The target is a glutaredoxin family protein from Eubacteriales.

Target sequence: MKDITVYTSTTCSFCHMVKDYLDSKGLKYTEKNIAEDKEARMEMMKMGFTGVPVVIIGDEKILGYDKAKIDAALED

Starting nanobody binder, numbered sequentially along the chain: QVQLQESGGGLVQAGGSLRLSCVASGRTSGIVMSVWFRQAPGKERKFVAAIEGDIIAYAESVKGRFTISRDNAKNTVHLQMNSLKPEDTAVYYCHSWDVKYEADYWGKGTQVTVSS

All structures and binding effects described here are computed rather than measured.

## Mutant 1: V35R

The binder's V35, in CDR1, rests against target M45. What does arginine do here?

Prediction: V35R is predicted to impair binding severely, and the parent sequence is kept. No reliable bound structure emerges, probably because a long, charged side chain suits this nonpolar contact poorly.

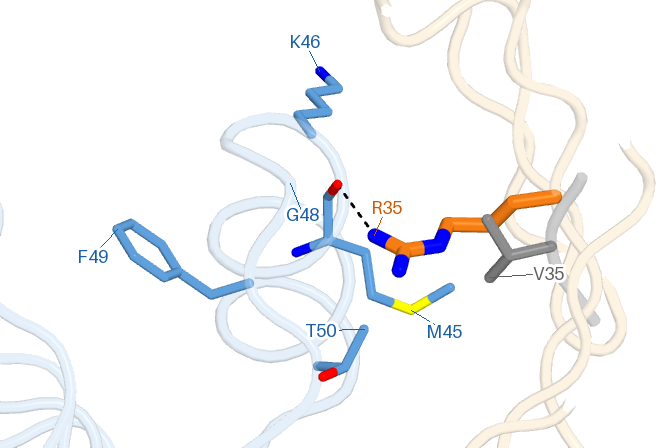
V35R near target M45, K46 and T50, with the old side chain gray, the new one orange and target residues blue. Throughout, dashed lines are the polar contacts of just the one model drawn; the discussion ignores those that don't recur across predictions.

## Mutant 2: H95Y

In CDR3, H95 lies against target M45 and T50. How does tyrosine compare?

Prediction: The substitution is predicted to improve binding and joins the parent sequence. Y95 keeps both contacts and adds a hydrogen bond to the target's T50 backbone, although binder W97 leaves target M45. The larger ring and its hydroxyl may fit this site better.

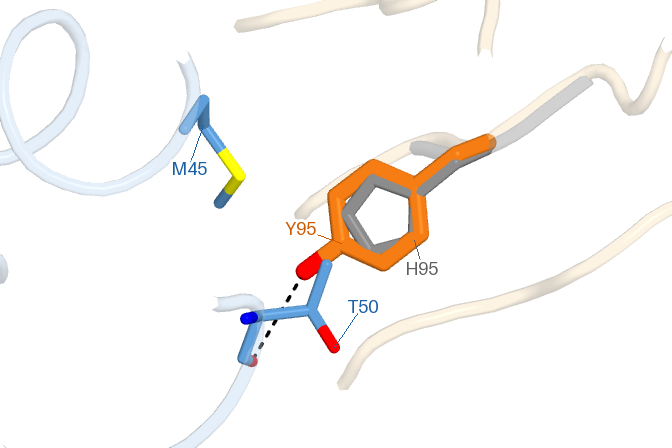
H95Y beside target M45 and T50.

## Mutant 3: S34T

S34 in CDR1 makes no lasting contact with the target. Does threonine's extra methyl group matter?

Prediction: Binding is predicted to stay about the same, so S34 remains. T34 also makes no lasting contact, and binder E102 loses its contact with target A35 at no evident cost.

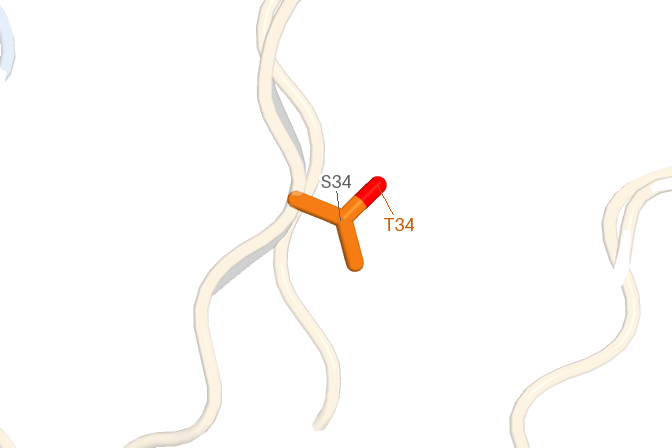
S34T, with no target residue near enough to draw.

## Mutant 4: E52D/I55K/Y95H

In CDR2, E52 touches target K38 and forms a salt bridge with R41, while binder I55 meets target K38 and M42. What happens if both change and Y95, against target M45 and T50, reverts to histidine?

Prediction: This mutant is predicted to impair binding and is set aside. D52 preserves its contacts, K55 trades target M42 for a salt bridge with E39, and binder H95 lacks the backbone hydrogen bond. The new charge pair may not offset the lost packing and the reversion, but their shares cannot be separated.

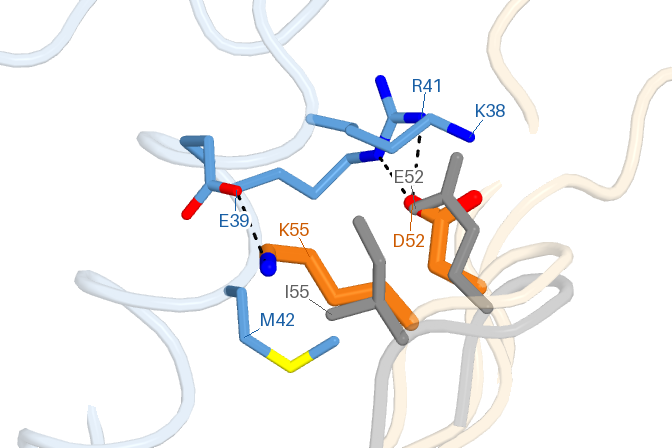
I55K and E52D with target K38, E39, R41 and M42.

## Mutant 5: V99A

V99 in CDR3 touches target A35. What follows from trimming it to alanine?

Prediction: Little change in binding is expected, and the parent sequence keeps valine. A99 has no steady partner, suggesting that this small contact contributes little.

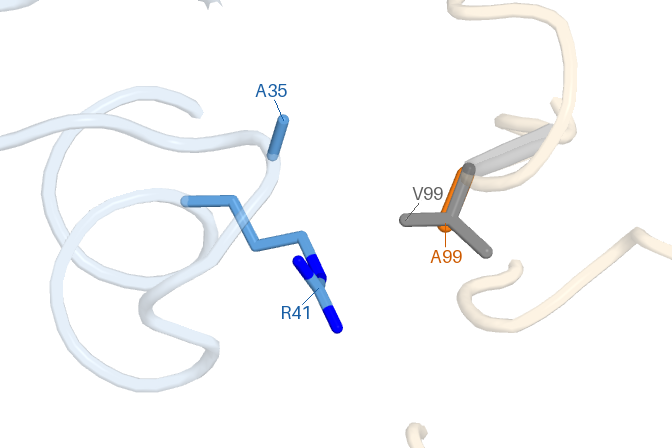
V99A near target A35 and R41.

## Mutant 6: I55L

I55 in CDR2 sits against target K38 and M42. Does its isomer leucine behave differently?

Prediction: I55L is predicted to improve binding and is carried forward. Leucine retains both partners and also reaches target E39, while binder M33 loses target M45. Branching farther from the backbone may let it lie better along the target helix.

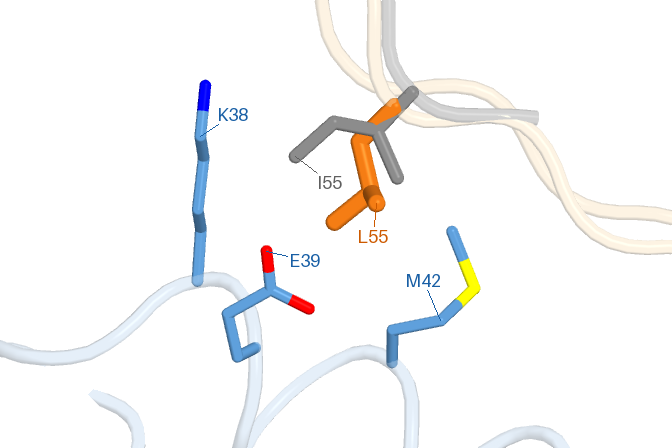
I55L beside target K38, E39 and M42.

## Mutant 7: E102I

E102 in CDR3 hydrogen-bonds to the target loop of S9, T10 and T11, including the backbone of the last two, and touches A35. How does isoleucine fare?

Prediction: It is predicted to impair binding, so glutamate stays. I102 only grazes target S9, T11 and A35, and binder V32, Y95 and V99 each lose an interaction. The likely cause is that a hydrocarbon side chain cannot accept hydrogen bonds from the loop's hydroxyls and amides.

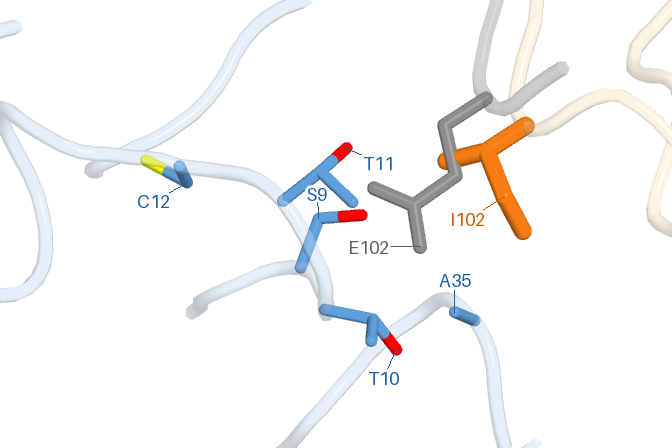
E102I with target S9, T10, T11 and A35.

## Mutant 8: E52W/A57W/W97T

In CDR2, E52 pairs with target R41, and A57 touches target M42 and K46. W97 in CDR3 covers target I34, A35 and R41. What does redistributing bulk among them do?

Prediction: The combination is predicted to impair binding greatly and is dropped. Its placement on the target is uncertain. A lost charge, crowding in CDR2 and removal of a broad ring could all contribute.

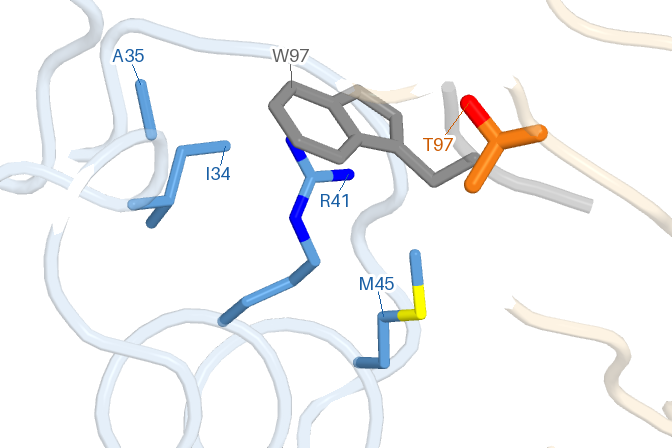
W97T with target I34, A35, R41 and M45.

## Mutant 9: A50R/L55F/Y95L

A50 and L55 in CDR2 both contact target M42, and Y95 in CDR3 meets target M45 and T50. What if the first two grow and the third loses its ring?

Prediction: Together they are predicted to impair binding sharply, and the parent sequence stands. No dependable complex is modelled. Arginine crowding the target methionine is plausible, but no substitution is isolated.

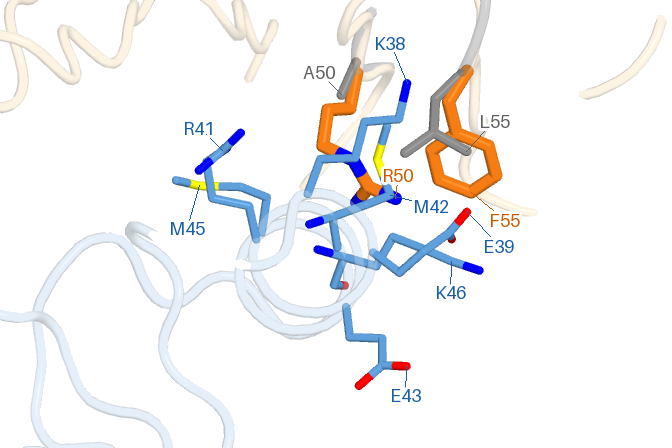
L55F and A50R, laid onto the earlier design's pose, near target K38, E39, M42 and M45.

## Mutant 10: D104Q

D104 in CDR3 only brushes target T50. What does a longer, neutral side chain change?

Prediction: Predicted binding is essentially unchanged, and D104 stays. Q104 hydrogen-bonds to the target's T50 backbone while binder L55 loses target E39, so an added bond need not bring a net gain.

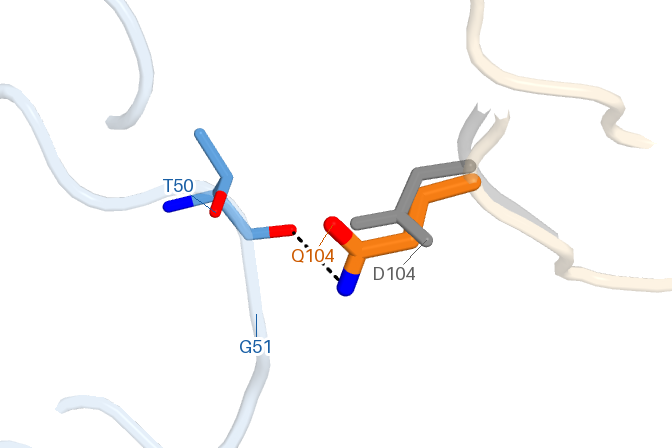
D104Q beside target T50 and G51.

## Mutant 11: L55M/I56L/E102Y

In CDR2, L55 contacts target K38, E39 and M42, and I56 skims target M42. Binder E102 holds the target's S9–T11 loop. What comes of replacing all three?

Prediction: The mutant is predicted to impair binding and is not kept. The CDR2 contacts persist, but Y102 leans on target T10 and A35 without hydrogen bonds. Losing those bonds is the likeliest explanation, though the other substitutions may contribute.

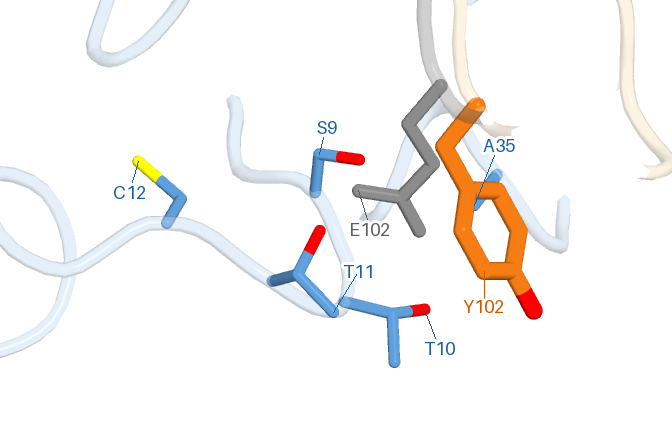
E102Y near target S9, T10, T11 and A35.

## Mutant 12: E102R

Binder E102 presents a negative carboxylate to the target's S9–T11 loop. What happens with arginine, also polar but positive?

Prediction: Reversing the charge is predicted to impair binding, leaving the parent sequence in place. R102 makes only glancing contact with target T10 and T11. Arginine donates hydrogen bonds, whereas this loop appears to need an acceptor.

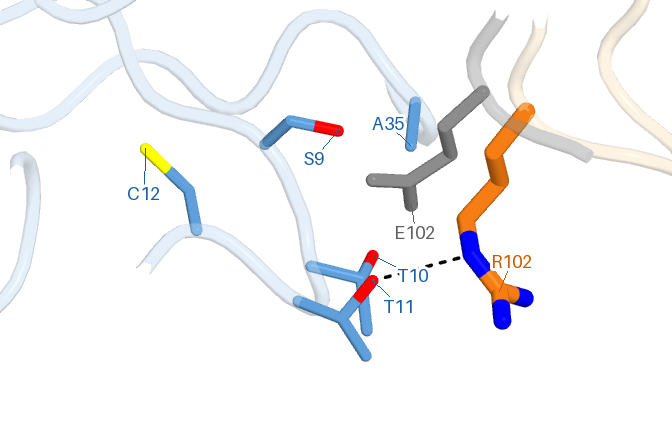
E102R beside target S9, T10 and T11.

## Mutant 13: Y95W/E102I/D104E

In CDR3, Y95 bonds to the backbone of target T50, D104 grazes that residue, and E102 engages target S9–T11. How do these substitutions combine?

Prediction: They are predicted to impair binding heavily and are discarded. E104 gains a hydrogen bond to target T50, but W95 packs without the backbone bond and I102 loses the loop bonds. The drop exceeds that of E102I alone, suggesting an added cost from one or both companions.

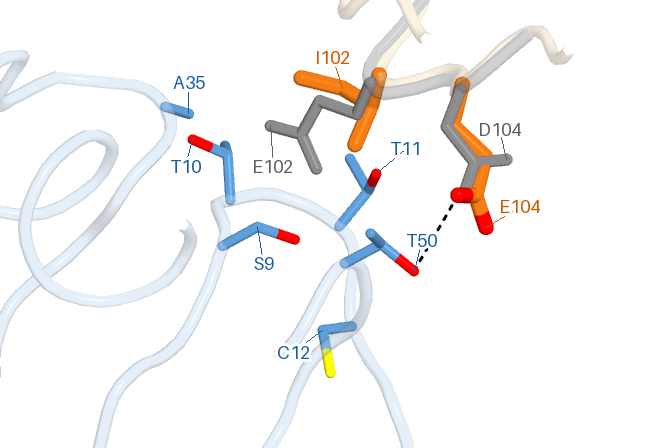
E102I and D104E with target S9, T10, T11 and T50.

## Mutant 14: I51L/L55F/D104V

I51 in CDR2 and D104 in CDR3 lightly touch target M42 and T50, respectively. Binder L55 lies along target K38, E39 and M42. What do these nonpolar replacements do?

Prediction: The set is predicted to impair binding markedly, and none is retained. V104 still skims the target, L51 has no steady partner, and F55 misses target E39. Binder V32, V99 and E102 also lose contacts. The ring may shift the binder, but the cause is unresolved.

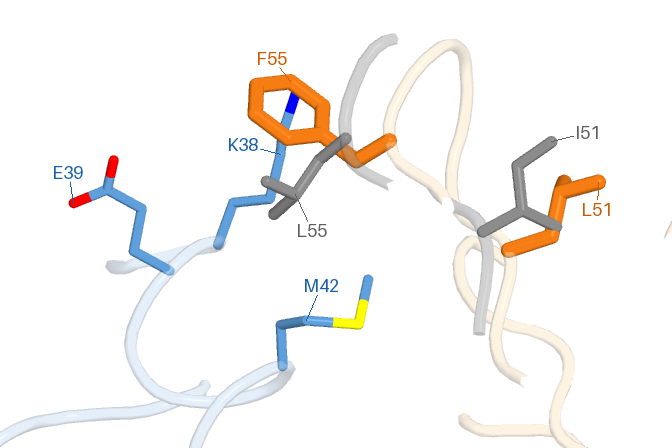
L55F and I51L near target K38, E39 and M42.

## Mutant 15: E52D/W97Y/D104H

Binder E52 pairs with target R41, W97 covers target I34, A35 and R41, and D104 borders target T50. What results from a shorter acid, a smaller ring and a histidine?

Prediction: Binding is predicted to hold roughly level, and the parent sequence is unchanged. D52 keeps the salt bridge, while Y97 loses target A35. H104 bonds to the target's T50 backbone as binder Y95 lets go of it, so gains and losses may cancel.

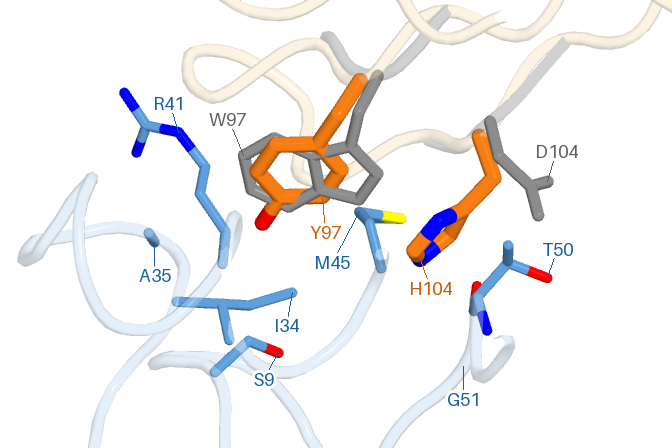
W97Y and D104H with target I34, A35, R41 and T50.

## Mutant 16: M33L

M33 in CDR1 contacts target R41 and M42. How does branched leucine compare?

Prediction: No appreciable change in binding is predicted, so methionine stays. L33 exchanges target M42 for M45, and binder V32 loses target R41. Either nonpolar side chain seems adequate.

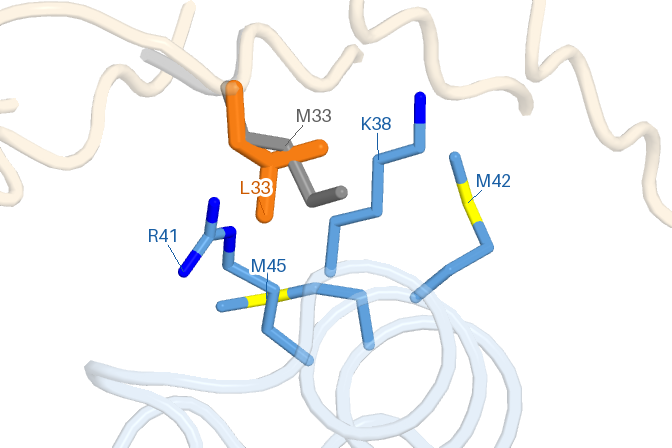
M33L beside target R41, M42 and M45.

## Mutant 17: E102D

Binder E102 bonds to side chains and backbone in the target's S9–T11 loop. What does the same charge do on a shorter side chain?

Prediction: Shortening it is predicted to impair binding, and E102 is retained. D102 keeps only hydrogen bonding to target T11, implying that reach matters as well as charge.

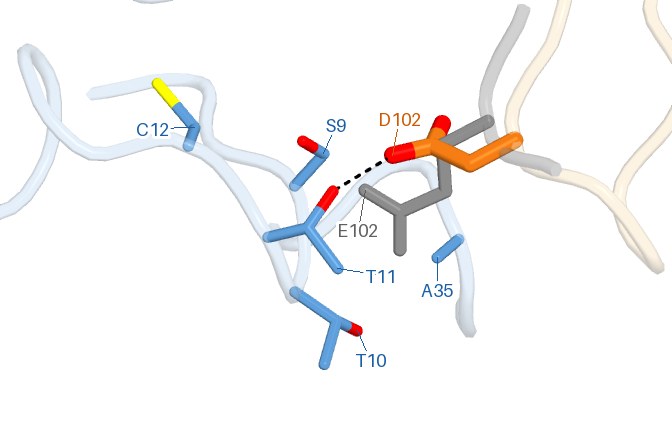
E102D with target S9, T10 and T11.

## Mutant 18: S34T/E52D/D104G

S34 in CDR1 has no steady partner, E52 in CDR2 meets target K38 and R41, and D104 in CDR3 skims target T50. What is the joint effect of replacing them?

Prediction: This mutant is predicted to improve binding and becomes the parent sequence. D52 keeps the same contacts, T34 and G104 make no lasting ones, and binder M33 regains target M45. These contacts do not clearly explain the gain. Glycine might ease the CDR3 conformation, but no single substitution can be credited.

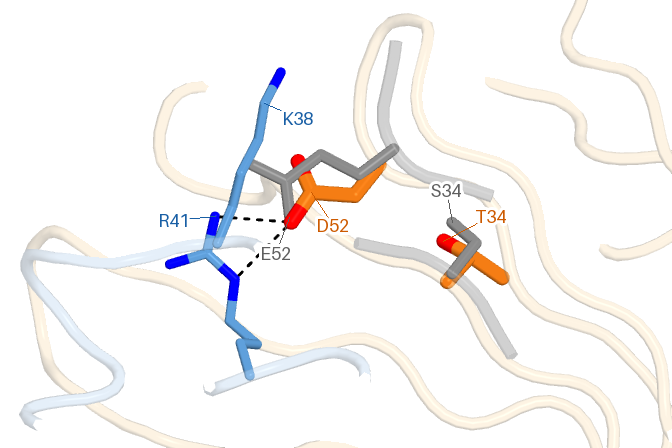
E52D and S34T with target K38 and R41.

## Mutant 19: E102D

In the new parent sequence, E102 still bonds to target S9, T10 and T11. How does aspartate fare in this setting?

Prediction: Again it is predicted to impair binding and is not adopted. D102 keeps bonds to target S9, T11 and the loop backbone but misses the T10 side chain. Binder W97 also loses target A35 and R41, so reaching the loop with a shorter acid may cost packing nearby.

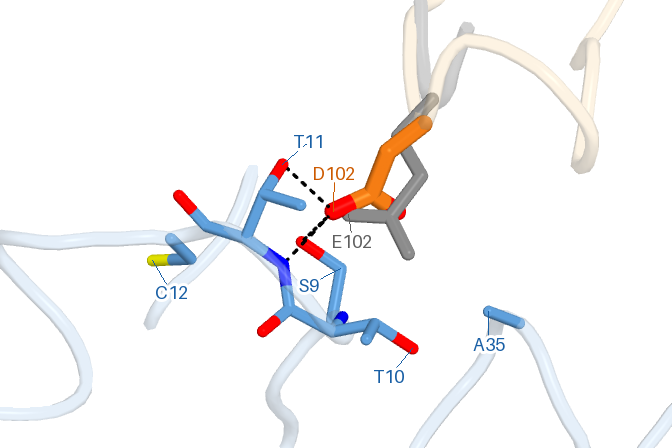
E102D near target S9, T10, T11 and A35.

## What the target wants

Mutant 18 is the best design overall. It carries S34T/E52D/I55L/H95Y/D104G, a combination predicted to improve binding greatly over the start, with a confidently modelled interface.

Final sequence: QVQLQESGGGLVQAGGSLRLSCVASGRTSGIVMTVWFRQAPGKERKFVAAIDGDLIAYAESVKGRFTISRDNAKNTVHLQMNSLKPEDTAVYYCYSWDVKYEAGYWGKGTQVTVSS

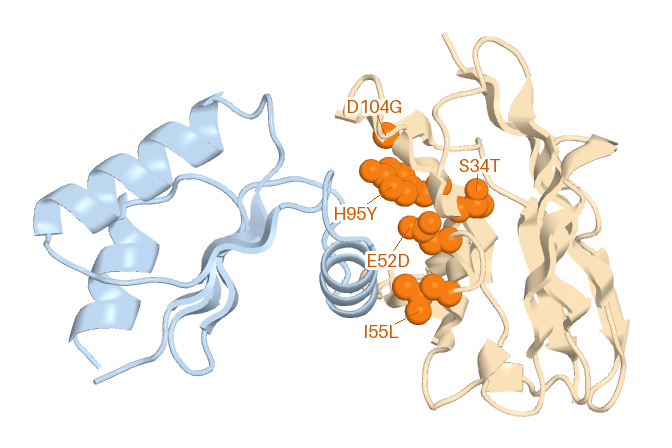
The final complex, with the target pale blue, the binder pale orange and side chains that differ from the start as orange spheres.

The predictions favor glutamate at binder position 102, apparently for its reach and its ability to accept hydrogen bonds from target S9–T11. They also favor tyrosine at 95 against target M45 and T50, leucine at 55 along target K38, E39 and M42, and an acid at 52 facing target R41.

Nonpolar binder residues M33, V35, F47, A50 and A57 surround the target's M42 and M45. Binder W97 covers target I34, A35 and R41, and framework F37 and W106 meet target T50. Binder positions 33, 34, 99 and 104 tolerate some change.

The predictions argue against arginine at 35 and against shorter, nonpolar or positive side chains at 102. Bulky substitutions in CDR2 also look unfavorable, though they appear only in combinations.